The target was large ribosomal subunit protein uL23 from Candidatus Roizmanbacteria.

Target sequence: MTNIILKSPVVTEKATALAQKNVYAFIVSLLATKDQIRNAVESYYGVKVGSIRITIRKGKVQRVGKRMVPKLVANKKIAYITVTKGSISLFPKA

Starting minibinder sequence: SDEMIRELERLKREVAKRASPRIVQTVQYNIEKFKKLAKVKDPEETYIRFLMVYNMIEFILEENQ

The two are predicted to dock like this:
């Protein structure tokens, strides 16, 4: 019932455009696998998922000298989810 | 759930100050869907749905500082 895998949809101008191509961006648990994400999206929205692409968006990053020492606080895992059957109703449509 | 709706509407007003009309329209769309769900879903499901919308808006505010 509680969806610990899916944290929130991403709503940006780019995400709105991606939705027109049945690609939806979600912030997911940092520990989530593609299989977990697939199952969560299919269960929560009642759709069929094709491909999933994962990106880690680093939060606030501080660089010191020639070493990059990232702050991992507020890192976000973003999943770009292609839906093959059904749709996720996040954006107003005609 | 009146408290939940009030908080989402407050956050929408903050989005309207920082983000495009299209983003605000999307926020309003999701708030309206939540309102419909809140009338028919049990309290546990309502809270889960509230969190999804709340977190969506919080991320928008983060991105539009």
């Amino acid at each position: 019932m509680t969806n610990i895998i899916l944290k929130s949809p991403v709503v940006t101008e780019k995400a709105t455009a991606l939705a027109q191509k049945n690609v939806y961006a979600f912030i997911v648990s940092l520990l989530a696998t593609k299989d977990q994400i697939r199952n969560a999206v299919e269960s929560y929205y009642g759709v069929k998922v094709g491909s999933i692409r994962i990106t880690i968006r680093k939060g606030k990053v501080q660089r010191v000298g020639k070493r990059m020492v990232p702050k991992l606080v507020a890192n976000k895992k973003i999943a770009y989810i292609t839906v093959t059957k059904g749709s996720i109703s996040l954006f107003p449509k005609a | 759930s009146d408290e939940m709706i009030r908080e989402l509407e407050r956050l929408k007003r903050e989005v309207a100050k920082r983000a495009s009309p299209r983003i605000v329209q999307t926020v309003q769309y999701n708030i309206e869907k939540f309102k419909k769900l809140a009338k028919v879903k049990d309290p546990e499901e309502t809270y889960i749905r509230f969190l999804m919308v709340y977190n969506m808006i919080e991320f928008i505010l983060e991105e539009n500082q």

All structures and outcomes described here were computed from models of the binding interface, and none was measured.

## Mutant 1: Tyr29 and Thr46

The binder received phenylalanine in place of Tyr29 and valine in place of Thr46. Tyr29, on helix 2, had hydrogen-bonded to target Ser89 and rested against Leu90, Phe91 and Pro92; Thr46, on helix 3, had no consistent contact. The mutant was predicted to come out level with the starting design, which remained the current lead. Phe29 kept the packing without the hydrogen bond, suggesting that the hydroxyl mattered little. Val46 stayed clear of the target.

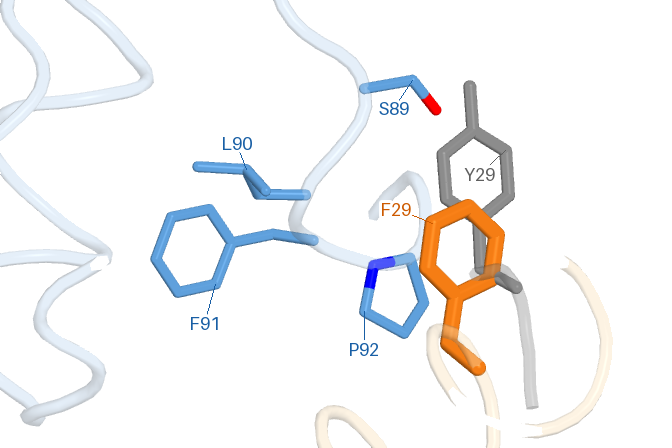
Phenylalanine in place of Tyr29 beside target Ser89, Leu90, Phe91 and Pro92, with the old side chain gray, the new one orange and the target blue. The close-ups each come from a single predicted structure, whose polar contacts are dashed; the text counts only contacts that most of the models share.

## Mutant 2: Arg22 and Asn30

Helix 2 took aspartate in place of Arg22 and threonine in place of Asn30. Arg22 had formed a salt bridge with target Glu13, and Asn30 a hydrogen bond to the target backbone at Leu90. Predicted binding weakened sharply, and the pair was dropped. Asp22 put a negative charge near Glu13, Thr30 only grazed Leu90, and binder Met52 lost contact with target Ser8. Charge repulsion and the missing backbone bond could each have contributed.

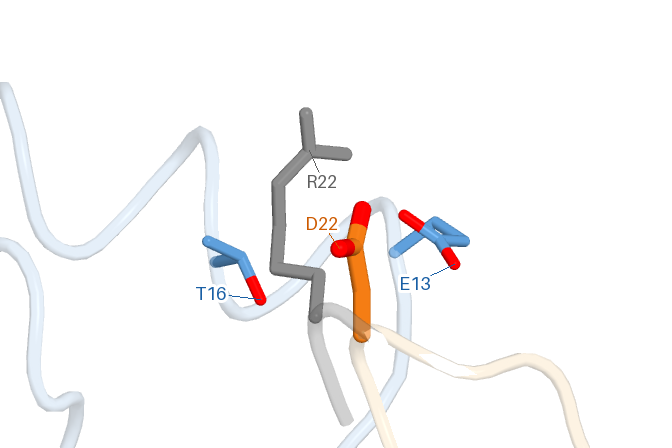
Aspartate in place of Arg22, with target Glu13 and Thr16.

## Mutant 3: Gln25

This mutant carried arginine in place of Gln25, a helix 2 residue that had brushed target Pro92. The binder was expected to bind about as readily as before, so the current lead stood. Arg25 also just skimmed Pro92 and found no partner for its charge.

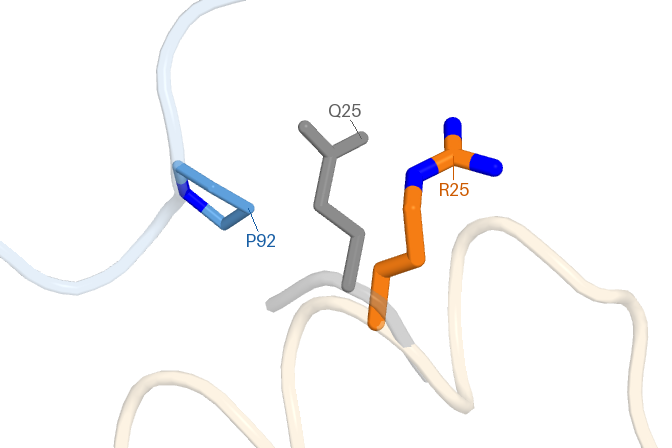
Arginine in place of Gln25, with target Pro92.

## Mutant 4: Arg22 and Ile23

The mutations were alanine in place of Arg22, the partner of target Glu13, and methionine in place of Ile23, which had lightly touched target Val11 and Glu13. The mutant fell behind the current lead in the predictions and was set aside. Met23 settled against Val11, while Ala22 made no lasting contact. The cost could have come from leaving position 22 too small to reach the target, from the methionine, or from both.

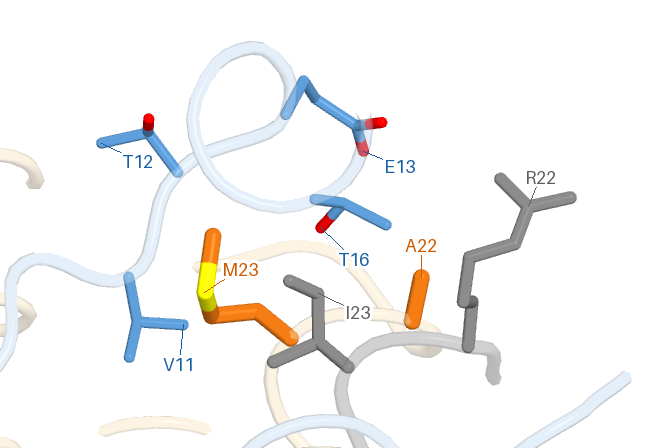
Methionine in place of Ile23 and alanine in place of Arg22, with target Val11, Thr12, Glu13 and Thr16.

## Mutant 5: Tyr29

Phenylalanine in place of Tyr29 was tried alone, removing the hydroxyl that had bonded to target Ser89. Modelled binding persisted essentially unchanged, and tyrosine stayed. Phe29 still lay against target Leu90, Phe91 and Pro92, so the ring appeared to supply what this hydrophobic patch needed.

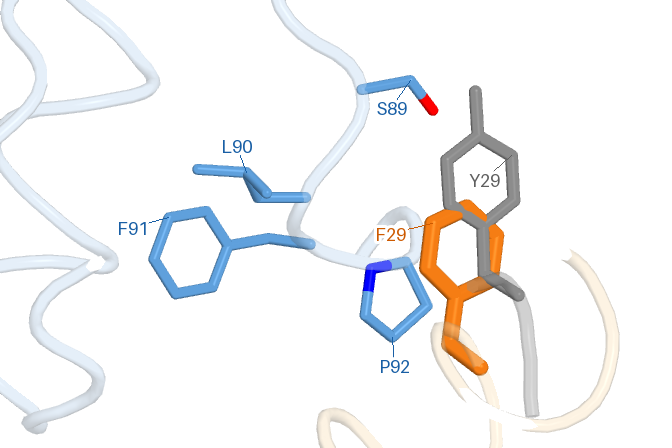
Phenylalanine in place of Tyr29, with target Ser89, Leu90, Phe91 and Pro92.

## Mutant 6: Glu62

Helix 3 received methionine in place of Glu62, which had formed a salt bridge with target Lys76. The binder was predicted to bind less readily, and glutamate was retained. Met62 made only glancing contact with target Gln62, Val73 and Lys76, apparently a poor exchange for the charge pair.

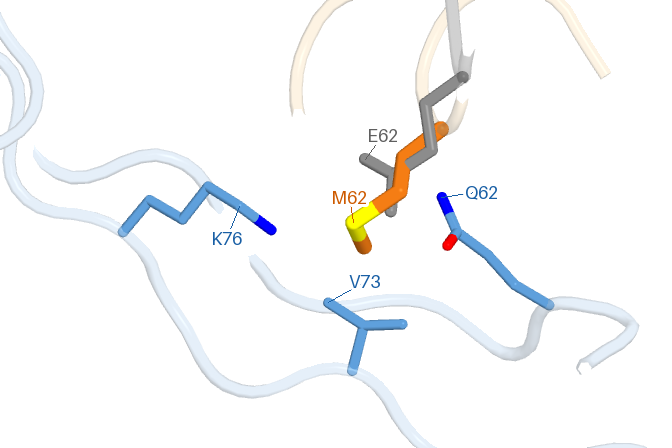
Methionine in place of binder Glu62, with target Gln62, Val73 and Lys76.

## Mutant 7: Asn30

The mutation was histidine in place of Asn30, the residue hydrogen-bonded to the backbone of target Leu90. This mutant came out ahead in the predictions and became the current lead. His30 preserved the bond and also packed against Leu90, probably helping because its ring offered both a polar nitrogen and a flat surface.

Contacts shifted farther away too. Binder Phe59 gained packing with target Arg57, binder Glu62 a backbone hydrogen bond with target Gln62, and binder Gln65 packing with that same glutamine. Binder Asn55 lost its bond to the backbone of target Lys7.

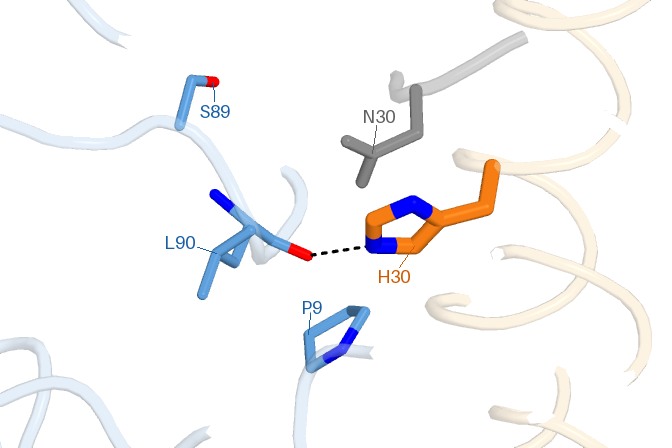
Histidine in place of Asn30, with target Pro9, Ser89 and Leu90.

## Mutant 8: Gln25 and Ile48

Arginine in place of Gln25 was combined with phenylalanine in place of Ile48. In the current lead, Gln25 had rested on target Pro92, and Ile48, on helix 3, against target Ile4. Predicted binding strengthened, and both mutations were carried forward. Phe48 lay against target Asn3 and Tyr44, whereas Arg25 only grazed Pro92 and Ala94. Since Arg25 alone had made little difference in an earlier background, the larger aromatic side chain at 48 was the likelier source of the gain.

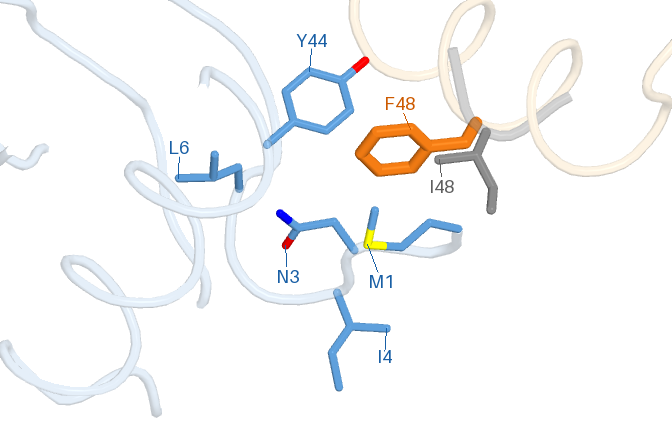
Phenylalanine in place of Ile48, with target Met1, Asn3, Ile4, Leu6 and Tyr44.

## Mutant 9: Arg25 and His30

The binder took phenylalanine in place of Arg25 and threonine in place of His30. Arg25 had skimmed target Pro92 and Ala94, while His30 had both bonded to and packed against Leu90. The binder was now expected to bind far less readily, and neither mutation was kept. Phe25 rested on Pro92, but Thr30 scarcely reached Leu90. Threonine at 30 had also accompanied the large loss in mutant 2, which cast suspicion on this short, branched side chain, although it was never tested alone.

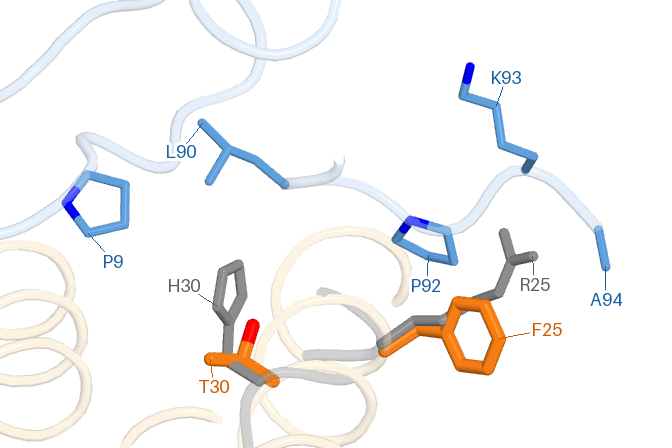
Threonine in place of His30 and phenylalanine in place of Arg25, with target Pro9, Leu90, Pro92, Lys93 and Ala94.

## Mutant 10: Glu63 and Gln65

The binder's C-terminal end received leucine in place of Glu63 and asparagine in place of Gln65. Glu63 had formed a salt bridge with target Arg57, and Gln65 had hydrogen-bonded to and packed against target Gln62. The mutant was computed to come out ahead, and it became the current lead.

Leu63 made only faint contact with target Thr12 and Arg57, but binder Glu62 took over the salt bridge to Arg57. Asn65 stayed against target Gln62 and bonded to the backbone of target Arg63. Either rearrangement might have helped, and the two mutations were not separated.

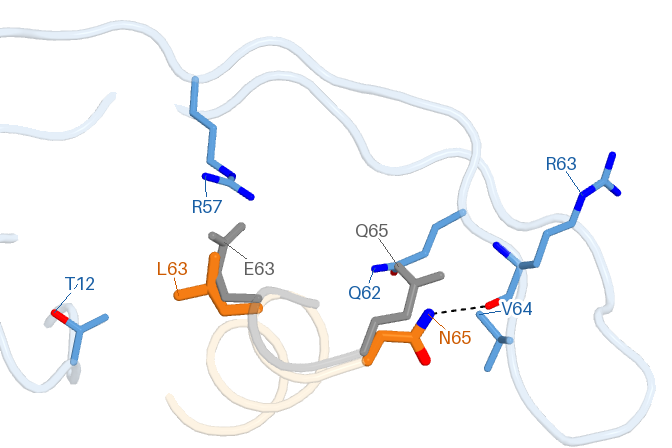
Asparagine in place of Gln65 and leucine in place of Glu63, with target Thr12, Arg57, Gln62, Arg63 and Val64.

## Mutant 11: Arg49

Helix 3 carried methionine in place of Arg49, which had hydrogen-bonded to target Tyr44 and lain against it. Predicted binding held about steady, and arginine remained. Met49 hardly touched Tyr44, so the arginine's contacts seemed to be worth less than the structure suggested.

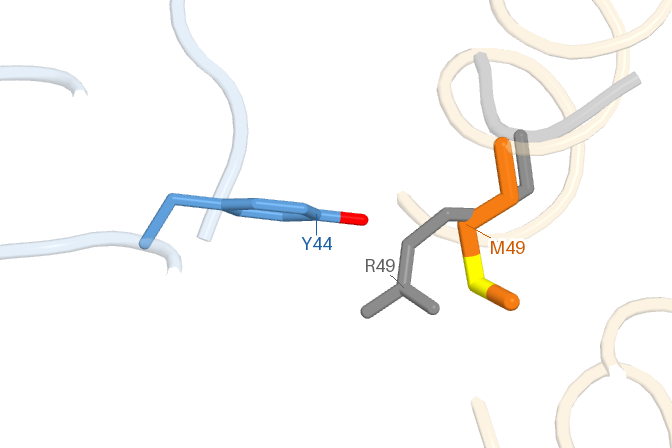
Methionine in place of Arg49, with target Tyr44.

## Mutant 12: Arg22

This mutant had leucine in place of Arg22, the salt-bridge partner of target Glu13. It was expected to bind as readily as the current lead and was not adopted. Leu22 packed against target Thr16, which may have made up for the lost charge pair. A positive charge was thus dispensable here, though alanine and aspartate, neither tested alone, had both appeared in poorer mutants.

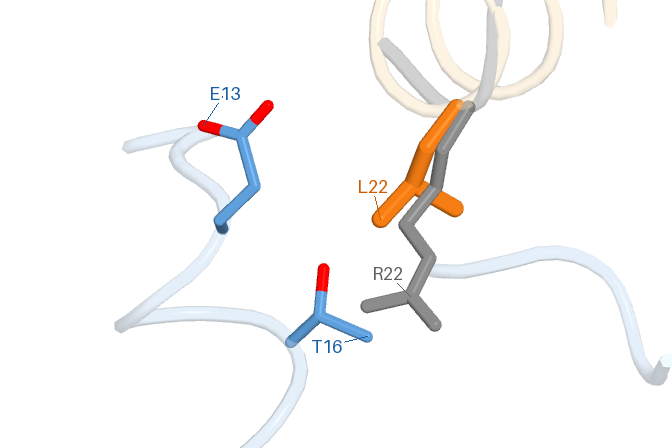
Leucine in place of Arg22, with target Glu13 and Thr16.

## Mutant 13: Leu51

The mutation was lysine in place of Leu51, a helix 3 residue in marginal contact with target Lys7. The prediction put it level with the current lead, which was retained. Lys51 was just as peripheral, probably too far from Lys7 for the like charges to matter.

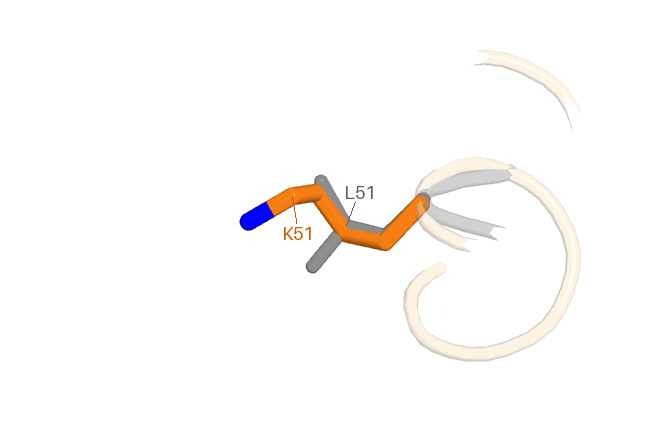
Lysine in place of Leu51, with no target residue near enough to be drawn.

## Mutant 14: Asn55 and Asn65

The binder received glutamine in place of Asn55 and tyrosine in place of Asn65. Asn55 had brushed target Lys7 and Ser8; Asn65 had packed against target Gln62 and bonded to the backbone of Arg63. Modelled binding weakened, and the pair was dropped.

Gln55 reached the backbone of target Lys7, while Tyr65 spread over target Gln62, Arg63 and Val64 and bonded to the backbone of Gly65. Binder Met52 traded target Tyr44 for Ser8 and Pro9. These contacts did not readily explain the decline.

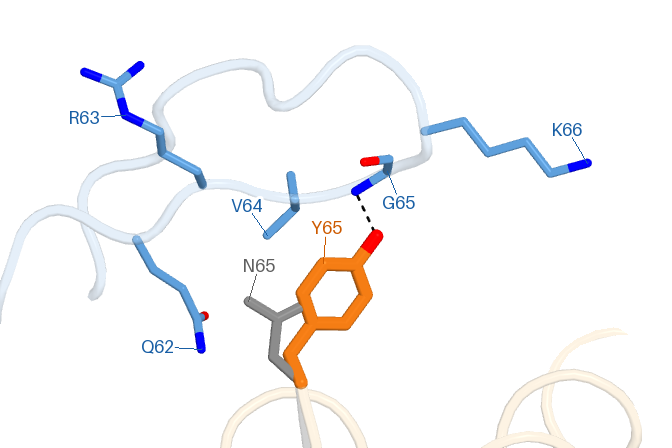
Tyrosine in place of binder Asn65, with target Gln62, Arg63, Val64, Gly65 and Lys66.

## Mutant 15: Ser20

The loop before helix 2 took threonine in place of Ser20, which had hydrogen-bonded to target Glu13. The binder was predicted to bind as before, and serine stayed. Thr20 made the same bond, and its extra methyl group seemed to add nothing.

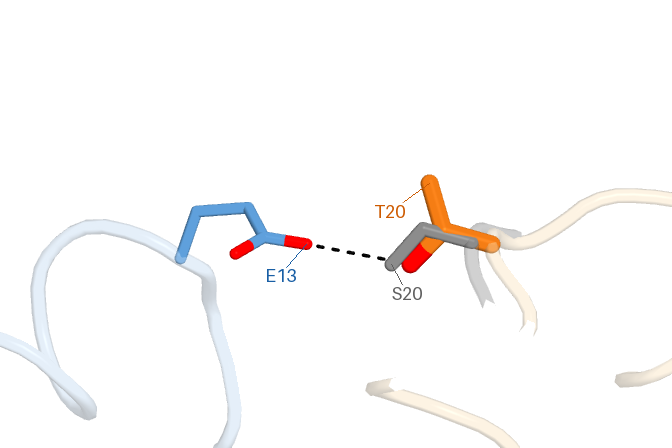
Threonine in place of Ser20, with target Glu13.

## Mutant 16: Asn55

Glutamine in place of Asn55, which had grazed target Lys7 and Ser8, was tried alone. It came out level with the current lead in the predictions and was not kept. The longer side chain again bonded to the backbone of Lys7, without evident benefit. This pointed to Tyr65, alone or in combination, as the liability in mutant 14.

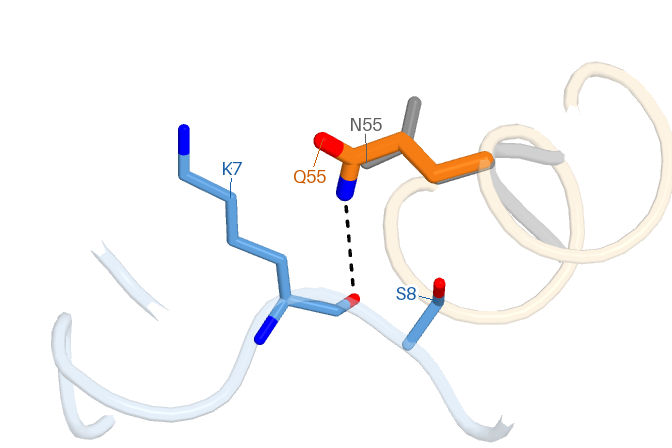
Glutamine in place of Asn55, with target Lys7 and Ser8.

## Mutant 17: Arg25 and Glu62

The mutations were lysine in place of Arg25 and aspartate in place of Glu62. Arg25 had skimmed target Pro92. Glu62 had formed salt bridges with target Arg57 and Lys76, made a backbone hydrogen bond with Gln62 and packed against Val73. Predicted binding weakened, and both mutations were discarded.

Lys25 rested on Pro92, but Asp62 lost the salt bridges and only brushed target Gln62 and Val73. Binder Asn65 also let go of target Gln62 and Arg63. Aspartate was probably too short to reach the basic residues, though a contribution from Lys25 could not be excluded.

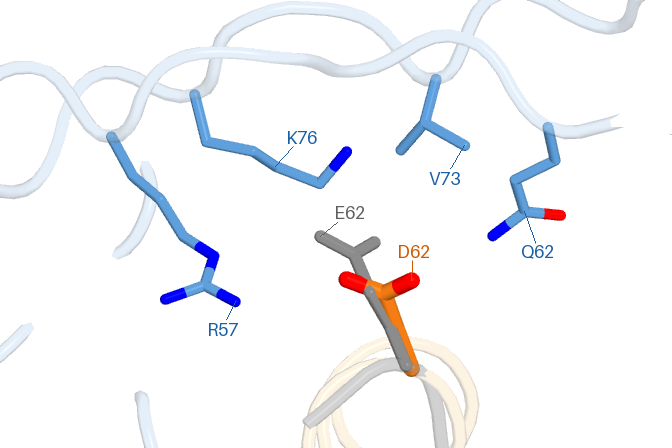
Aspartate in place of binder Glu62, with target Arg57, Gln62, Val73 and Lys76.

## The resulting design

The best design was mutant 10, carrying Arg25, His30, Phe48, Leu63 and Asn65. It was predicted to bind far better than the starting design, with a confidently modelled interface.

Final sequence: SDEMIRELERLKREVAKRASPRIVRTVQYHIEKFKKLAKVKDPEETYFRFLMVYNMIEFILELNN

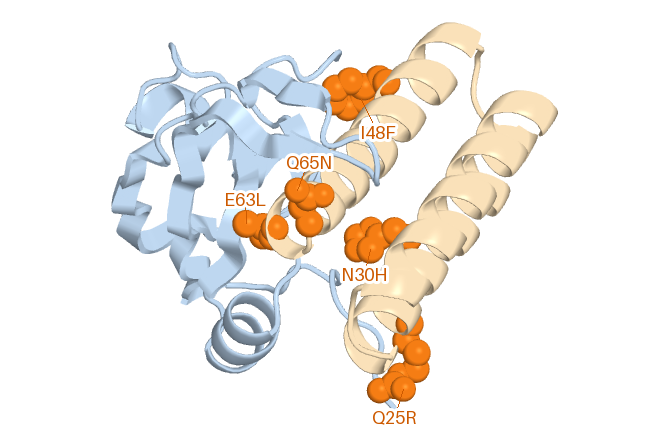
The final complex, with the target pale blue, the binder pale orange and the side chains that differ from the start shown as orange spheres.

## What the target wanted

On binder helix 2, the predictions favored histidine at 30, bonding to and packing against target Leu90, and accepted either aromatic ring tried at 29. Position 22 could hold arginine facing target Glu13 or leucine against Thr16, and position 20 either serine or threonine. On helix 3, they favored glutamate at 62, with the charge and reach to meet target Arg57 and Lys76, and probably phenylalanine at 48 against Tyr44. Leu63 and Asn65 were favored as a pair.

Binder Ile23, Thr26, Met56, Phe59 and Ile60 covered the largely hydrophobic stretch from target Pro9 to Thr12. Binder Met52 lay against target Tyr44, Lys33 bonded to the backbone of target Ser89, and Glu58 paired with target Lys71. None of these binder residues was varied alone, so their importance rested on the structure only.

The predictions argued against methionine at 62 and, on the evidence of double mutants, against threonine at 30, aspartate or alanine at 22, aspartate at 62 and tyrosine at 65. Single mutations at 25, 49, 51 and 55 changed little, and an added hydrogen bond or broader contact did not by itself ensure better predicted binding.